Interviewer: The target is a DUF1254 domain-containing protein from a Chlamydiota bacterium: MKKLLSLLLVLMPLTVLAHDVNIYDSYYITWHRYKANFGVEKTFVEFPNRPTETQTNFLKIAYTWDSNILYSFSGYFPPMGNLNPRDFFDNMLCRASDYPYVVLSSAIYEDGDGYWVLDYSSKDMSKNTIVYTRSVVSPFNAYILQAVFPYGYTHHFEYFIDTFKIRCDCDK

The starting design is a 77-residue minibinder: MEELKKLNEEIDKEMEEILEEFDELLRKVEKVLENEKFGIKDIIDIFSELQRLFAKLYLKQKAKRKREEIERELERE

Backbone model:
């Protein structure tokens, strides 16, 4: 016995919009959780798809393209000793303004977990592209998250940046 | 078509340039870690080069996407 209701259920995906379901949450369900190990620290960040990976003994790099944005994560994991995060970030900002880039905004702060963070955006004046960068320094390692996109473009790079987490199996 | 040929040649050149820069970066990272004078400035230099390399990768991927769009249009015809 055929049921007309079964046919309607196949067509019902069109009704999802009626309740203002969070479309961004649905979009991110397909994102890939990338995990990496850096000694006692484990990192997590979500990419829009499975990234291409490359590494040396001391540097891990992951990157992918989606929707006119290039997303990248890099981690440097040989021990750096007691890194002064402020000095590290000040030097990064100095280099971030090397020609042809101009730094549009920057902030250095300590996050809620006690890691030091540098956020900056820079513009390639010759190509009209933006590079948004978040660098995170722990007692052990330095990490960089970047998104490259056209100037005036605002989209999913904020979600990418916000998903980055560090878990330490270290003693307190 | 001459426009497509020029586009493909440009993409090939950009891919070669990017691959050479990746190889140079990887060699630089290995050399830095063999140097007894390795320090925080070297790490900053590596990260700065990574930023520039990913900006160049953006341009490569943009060109690749444009080629794929052209190829799809040709297949529809």
């Amino acid at each position: 016995m055929k049921k007309l209701l079964s046919l309607l259920l196949v067509l019902m995906p069109l009704t999802v919009l009626a309740h203002d379901v969070n479309i961004y949450d649905s979009y991110y369900i397909t994102w890939h959780r990338y995990k990496a190990n850096f000694g006692v620290e484990k990192t997590f960040v979500e990419f829009p798809n499975r990234p291409t990976e490359t590494q040396t003994n001391f540097l891990k790099i992951a990157y992918t393209w989606d929707s006119n944005i290039l997303y990248s994560f890099s981690g440097y994991f040989p021990p750096m000793g007691n890194l002064n995060p402020r000095d590290f970030f000040d030097n990064m900002l100095c280099r971030a303004s090397d020609y042809p880039y101009v730094v549009l905004s920057s902030a250095i702060y300590e996050d809620g977990d006690g890691y030091w963070v540098l956020d900056y955006s820079s513009k390639d004046m010759s190509k009209n592209t933006i590079v948004y960068t978040r660098s995170v320094v722990s007692p052990f390692n330095a990490y960089i998250l970047q998104a490259v996109f056209p100037y005036g473009y605002t989209h999913h790079f904020e979600y990418f940046i916000d998903t980055f987490k560090i878990r330490c199996d270290c003693d307190k | 078509m001459e426009e497509l040929k020029k586009l493909n040649e440009e993409i090939d050149k950009e891919m070669e340039e990017i691959l050479e820069e990746f190889d140079e970066l990887l060699r630089k990272v290995e050399k830095v870690l063999e140097n007894e004078k390795f320090g925080i400035k070297d790490i900053i230099d590596i990260f700065s080069e990574l930023q520039r390399l990913f900006a160049k990768l953006y341009l490569k991927q943009k060109a690749k996407r444009k080629r794929e769009e052209i190829e799809r249009e040709l297949e529809r015809e």

How does it sit?

Designer: Helix 2 lies across the target's strands and against a helix carrying target F88 and R95. Helix 1 reaches the target loop around T56. All structures and outcomes here are computer predictions, not measurements.

Interviewer: Each mutant faces the reference, the best design so far. Binder K62 grazes target W65. Does K62Y improve, impair or maintain binding?

Designer: It likely impairs it. The mutant has no reliable pose, so contacts cannot say why.

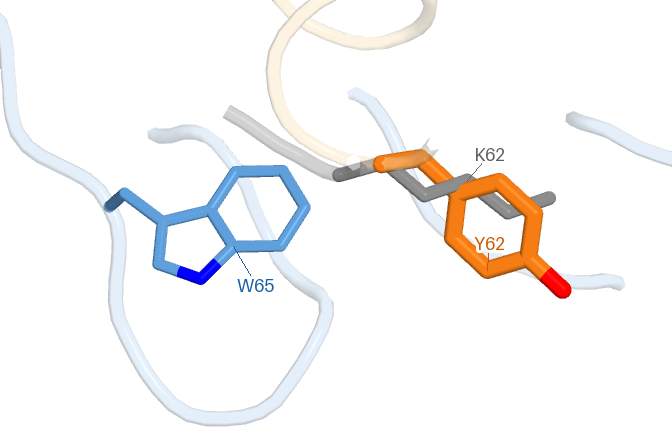
K62Y beside target W65, with the old side chain gray, the new one orange and target residues blue. Only one of the repeated predictions is pictured each time, with dashes for its possible hydrogen bonds; the text counts only contacts that most of the models share.

Interviewer: Binder L26 rests on target T56. Is L26I an improvement?

Designer: It appears not; predicted binding holds. The similarly sized isoleucine keeps that contact.

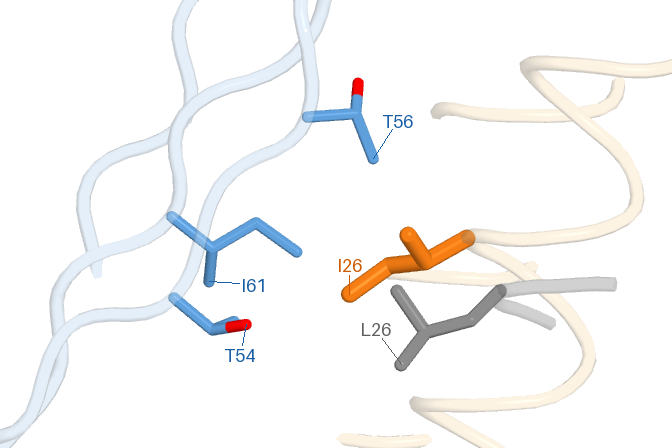
L26I with target T54, T56 and I61.

Interviewer: Consider I44V/L59D. Binder I44 touches target F88, N91 and M92, and binder L59 meets target K127. Is binding raised, lowered or preserved?

Designer: Raised, in the prediction, making this the reference. Valine keeps its neighbours and adds target R95, while aspartate forms a salt bridge with K127. Charge pairing plausibly helps, though neither replacement is isolated.

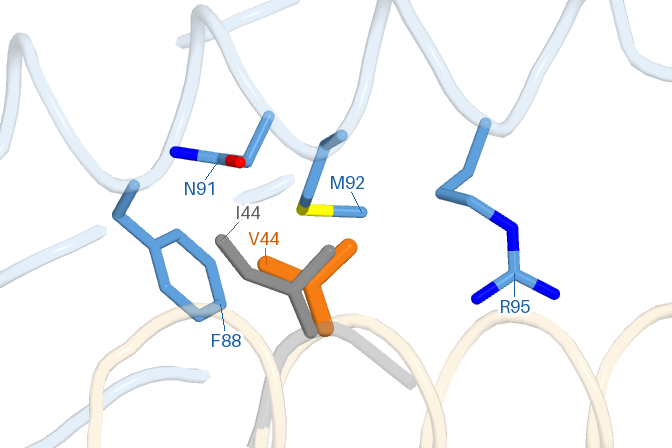
I44V with target F88, N91, M92 and R95.

Interviewer: Binder Q61 lies against target W65. Can Q61M out-bind the reference?

Designer: Yes, it is predicted to, and it carries forward. Methionine keeps the contact, and its flexible, nonpolar chain probably suits the indole ring better than an amide.

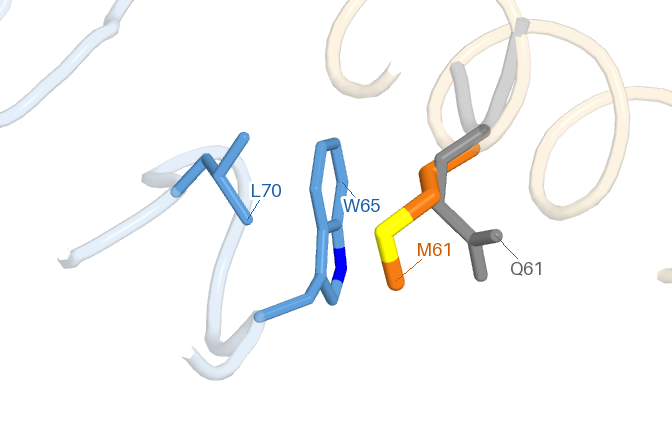
Q61M with target W65 and L70.

Interviewer: Binder Y58 nestles among target W65, L70, T129, V148 and F149. Categorise Y58H: affinity-enhancing, reducing or neutral.

Designer: Reducing, as computed. Histidine hydrogen-bonds to the target backbone at N68 and V148 but loses T129 and F149. The smaller ring may fill this pocket less well.

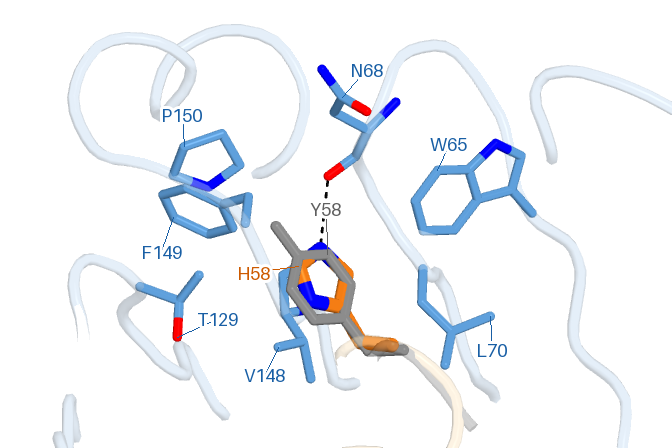
Y58H with target W65, N68, L70, T129, V148 and F149.

Interviewer: Binder F22 has no steady contact, and V29 touches target L59. Your estimate for F22L/V29A?

Designer: It likely improves binding, and becomes the reference. Both new residues only brush the target, but binder L26 gains target I61 and binder E30 hydrogen-bonds to target N57. Smaller side chains may let helix 1 settle closer.

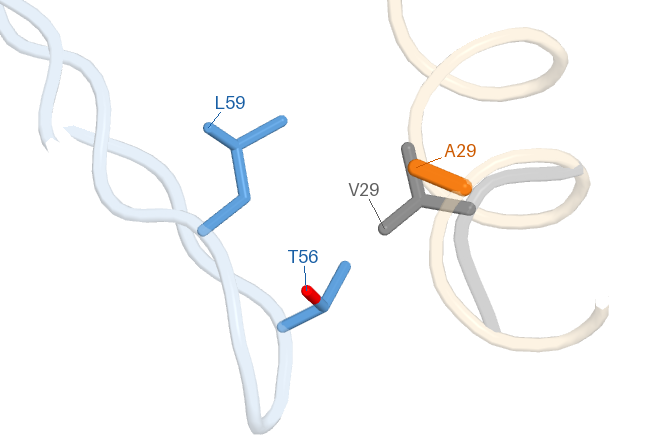
V29A with target T56 and L59.

Interviewer: Binder I43 contacts target Y76 and F88, while F54 covers target I61, Y63, L70 and S72. Does I43F/F54I improve the binder?

Designer: It appears not; predicted binding worsens. F43 adds target P78 and M80, but I54 retains only L70, perhaps leaving that patch underfilled.

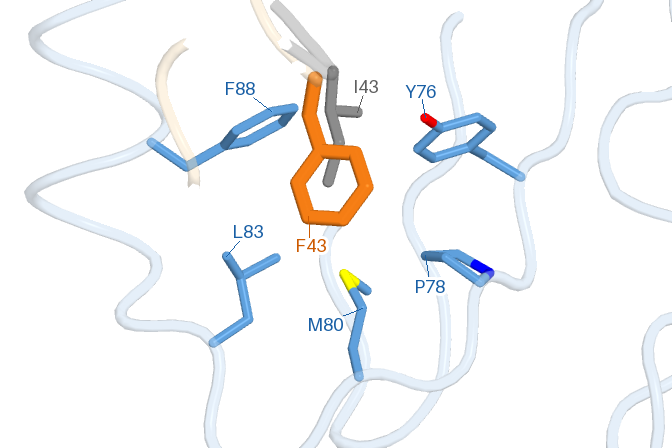
I43F with target Y76, P78, M80 and F88.

Interviewer: Consider I43W/R52F. Binder I43 has those same neighbours, and R52 touches target Y101 and hydrogen-bonds to the backbone of target R95 and D98. Which way does binding go?

Designer: The prediction lowers it. Tryptophan loses F88, and phenylalanine keeps Y101 but cannot make those hydrogen bonds. Either could be responsible.

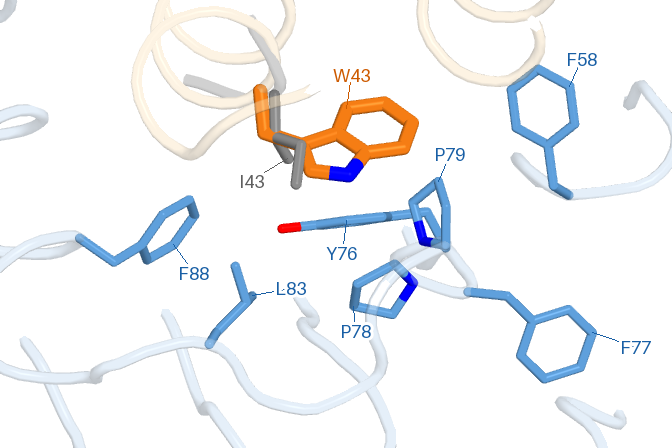
I43W with target Y76, P78 and F88.

Interviewer: Can I43F alone, at that spot by target Y76 and F88, beat the reference?

Designer: No, it is expected to fall short. It keeps both contacts, but binder F38 loses Y76 and binder F47 loses F88, suggesting the ring crowds its neighbours.

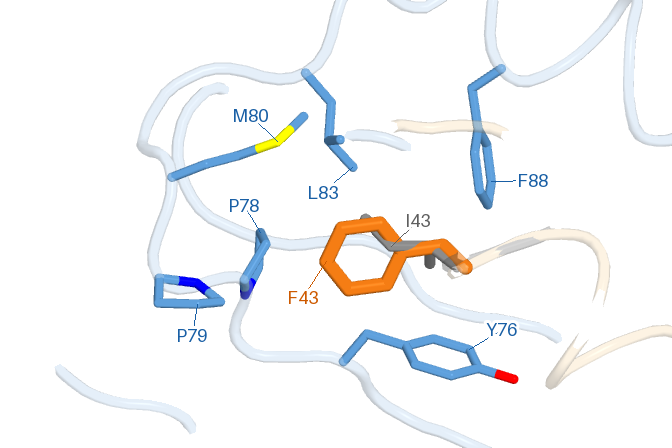
I43F with target Y76, L83 and F88.

Interviewer: Binder L33 touches target F58 and Y76, and D45 forms a salt bridge with target R95. How would you categorise L33R/D45P?

Designer: Affinity-neutral, as modelled. Arginine keeps both contacts and hydrogen-bonds to target P78's backbone, while proline merely rests against R95. The bridge may be dispensable, or its loss offset.

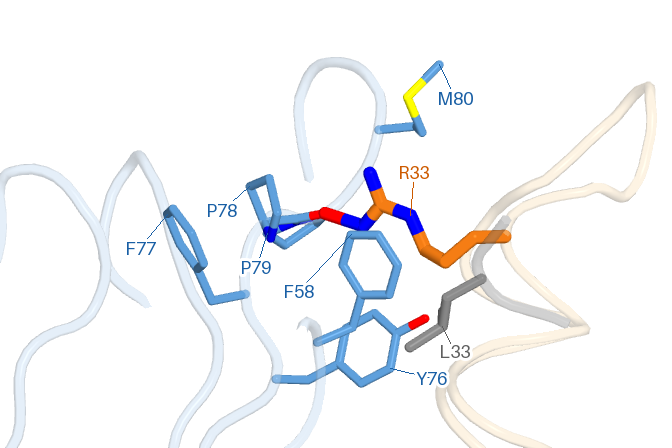
L33R with target F58, Y76 and P78.

Interviewer: Back to binder F54, over target I61, Y63, L70 and S72. Estimate the effect of F54L.

Designer: It likely impairs binding. Leucine loses I61 and Y63. As with isoleucine, an aliphatic chain seems unable to span what the flat ring covers.

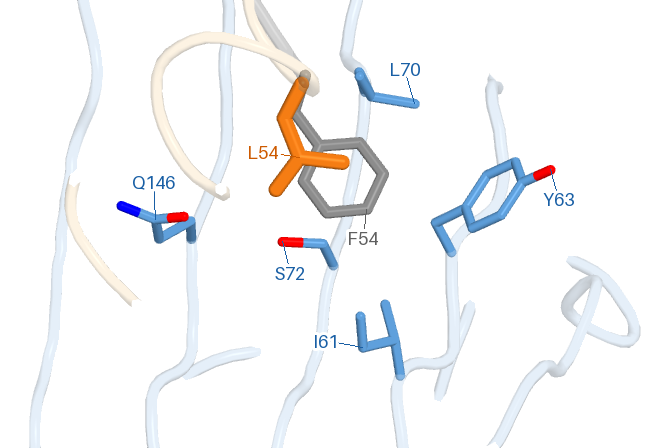
F54L with target I61, Y63, L70 and S72.

Interviewer: Binder E30 contacts target T56 and N57, and V44 sits among target F88, N91, M92 and R95. Is E30D/V44R an improvement?

Designer: It appears not; predicted binding is far worse. Aspartate adds hydrogen bonds to the loop, but arginine loses F88 and M92 and brings positive charge close to R95. That mismatch is the likelier cause.

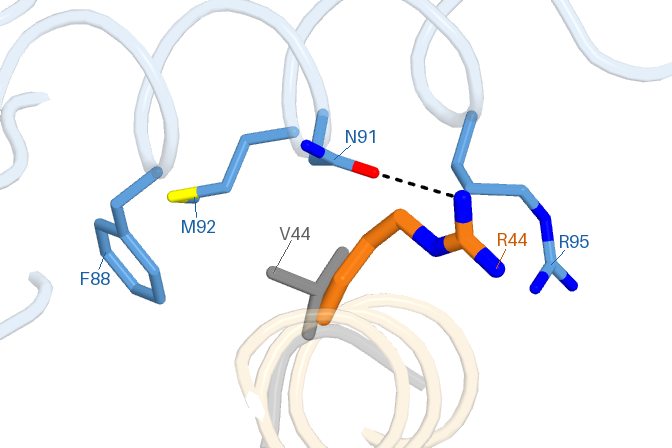
V44R with target F88, N91, M92 and R95.

Interviewer: Consider L26F/I46F/D59R. Binder L26 touches target T54, T56, L59 and I61, binder I46 grazes target L59, and binder D59 pairs with target K127. What happens to binding?

Designer: It drops sharply in the prediction. Both rings find contacts, but R59 trades the salt bridge for a like charge beside K127. Repulsion is plausible, and added bulk may contribute.

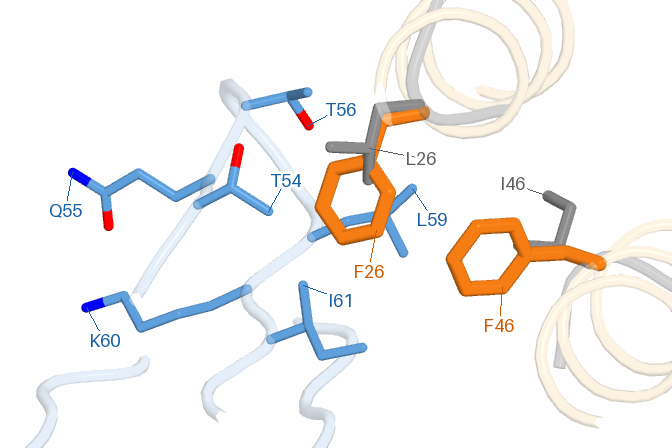
L26F and I46F with target T54, T56, L59 and I61.

Interviewer: With binder L26 and E30 placed as before around target T56, and K41 skimming target N91, can L26A/E30D/K41L out-bind the reference?

Designer: Yes, by prediction, and it takes over. A26's backbone hydrogen-bonds to T56, D30 bonds to target T56, N57 and the F58 backbone, and L41 leans on N91. Shorter side chains may draw helix 1 toward the loop, though the credit cannot be divided.

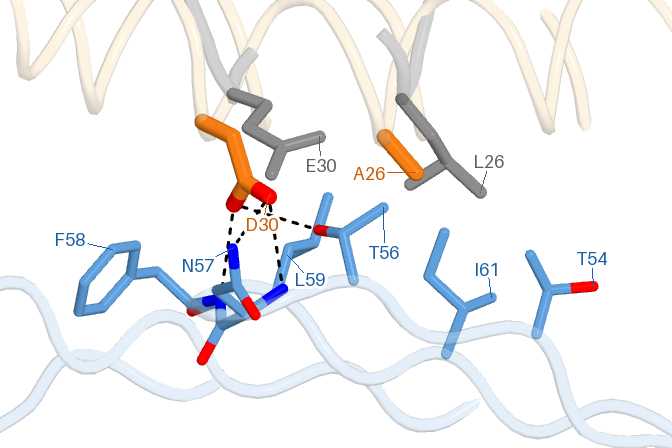
E30D and L26A with target T56, N57 and F58.

Interviewer: Binder I40 touches target L83, D87 and F88, Q51 meets target Y120 and Q146, and K62 grazes target W65. Categorise I40G/Q51E/K62Y.

Designer: Predicted to be affinity-reducing. Glutamate hydrogen-bonds to target Y120 and S122, but glycine gives up most of the packing and tyrosine makes only glancing contact. Lost packing may matter, and K62Y was already unfavorable alone.

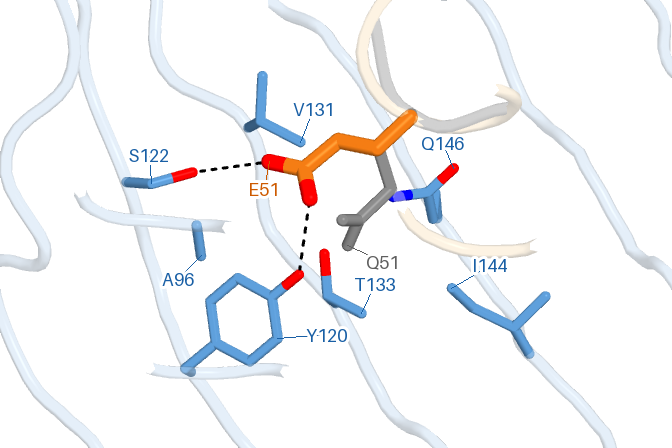
Q51E with target Y120, S122, V131 and Q146.

Interviewer: Binder I43 now touches target Y76, L83 and F88, and Y58 occupies its pocket by target W65. Your estimate for I43V/Y58H?

Designer: It likely maintains binding. Valine loses L83, and histidine again trades target T129 and F149 for a hydrogen bond to V148's backbone. The contacts don't explain why its earlier cost is absent; valine or the changed reference may compensate.

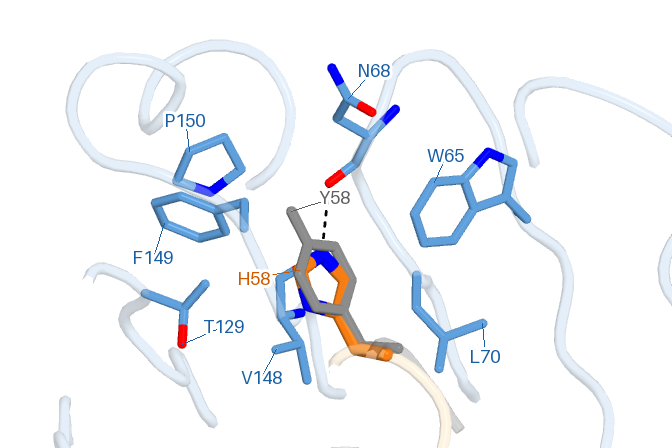
Y58H with target W65, L70, V148 and F149.

Interviewer: Binder S48 rests on target R95. Does S48H improve things?

Designer: It appears not; predicted binding is about level. Histidine hydrogen-bonds to R95 and touches target D98, but binder R52 loses its bond to R95's backbone, possibly an even exchange.

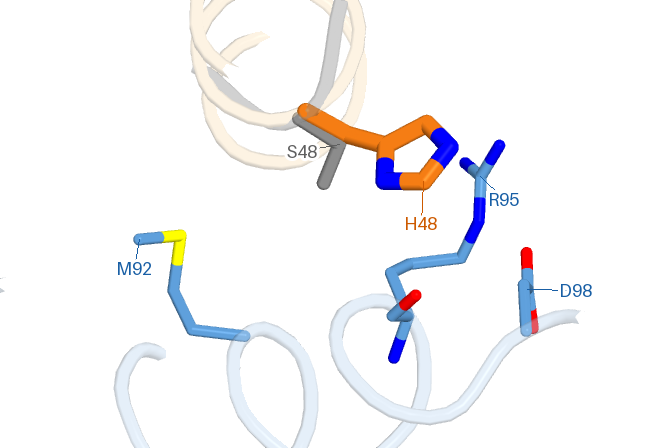
S48H with target M92, R95 and D98.

Interviewer: Consider L22V/I40V/F47I. Binder L22 touches target I61 and Y63, I40 lies by target L83, D87 and F88, and F47 spans target Y76, F88, M92 and A142 through I144. Is binding raised, lowered or preserved?

Designer: Preserved, as computed. All three shed contacts, but V40 keeps F88, and I47 keeps Y76, F88, M92 and I144. That remaining hydrophobic packing may suffice.

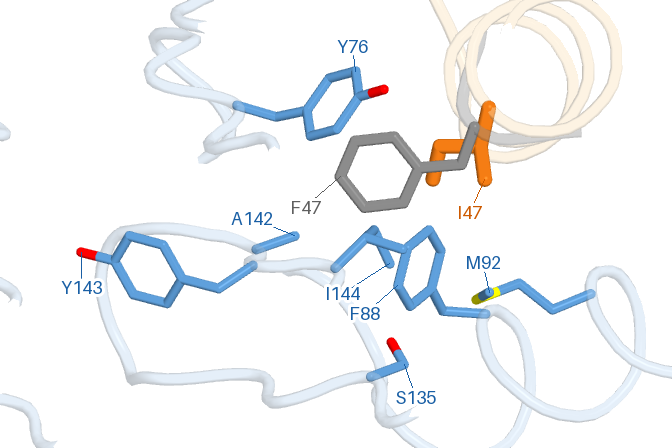
F47I with target Y76, F88, M92 and I144.

Interviewer: Which design is best overall?

Designer: The one carrying F22L/L26A/V29A/E30D/K41L/I44V/L59D/Q61M, predicted to bind far better than the start, with a confident interface: MEELKKLNEEIDKEMEEILEELDELARKADKVLENEKFGILDIVDIFSELQRLFAKLYDKMKAKRKREEIERELERE

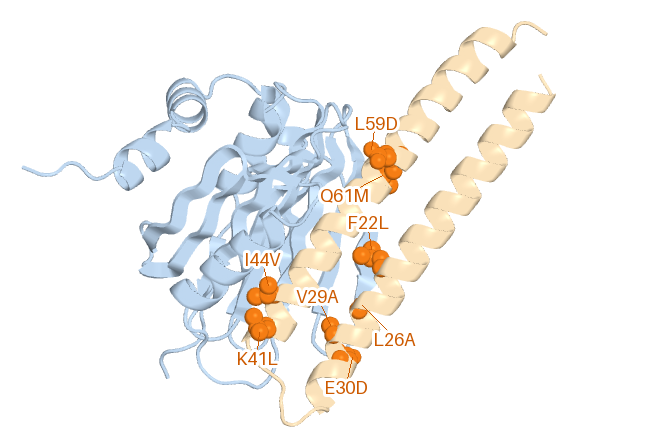
The final complex, target pale blue and binder pale orange, with side chains that differ from the start as orange spheres.

Interviewer: What does this target want from a binder?

Designer: The predictions favor a largely hydrophobic face on helix 2. Around target Y76, F88 and M92, that means aliphatic residues at binder 40, 43 and 44, with phenylalanine or perhaps isoleucine at 47. Further along, they favor phenylalanine at binder 54 over target I61 and Y63, and methionine at 61 against target W65. Tyrosine is the safer choice at 58.

The favored design also has aspartate at binder 59 facing target K127, small residues at 26 and 29, and aspartate at 30 bonding to the target's T56 loop, though these all arrived in combinations.

The predictions discourage aromatic bulk at binder 43, aliphatic replacements at 54 and tyrosine at 62. The steepest predicted losses come from combined mutants with arginine at 44 or 59, so positive charge facing target R95 or K127 from there looks best avoided.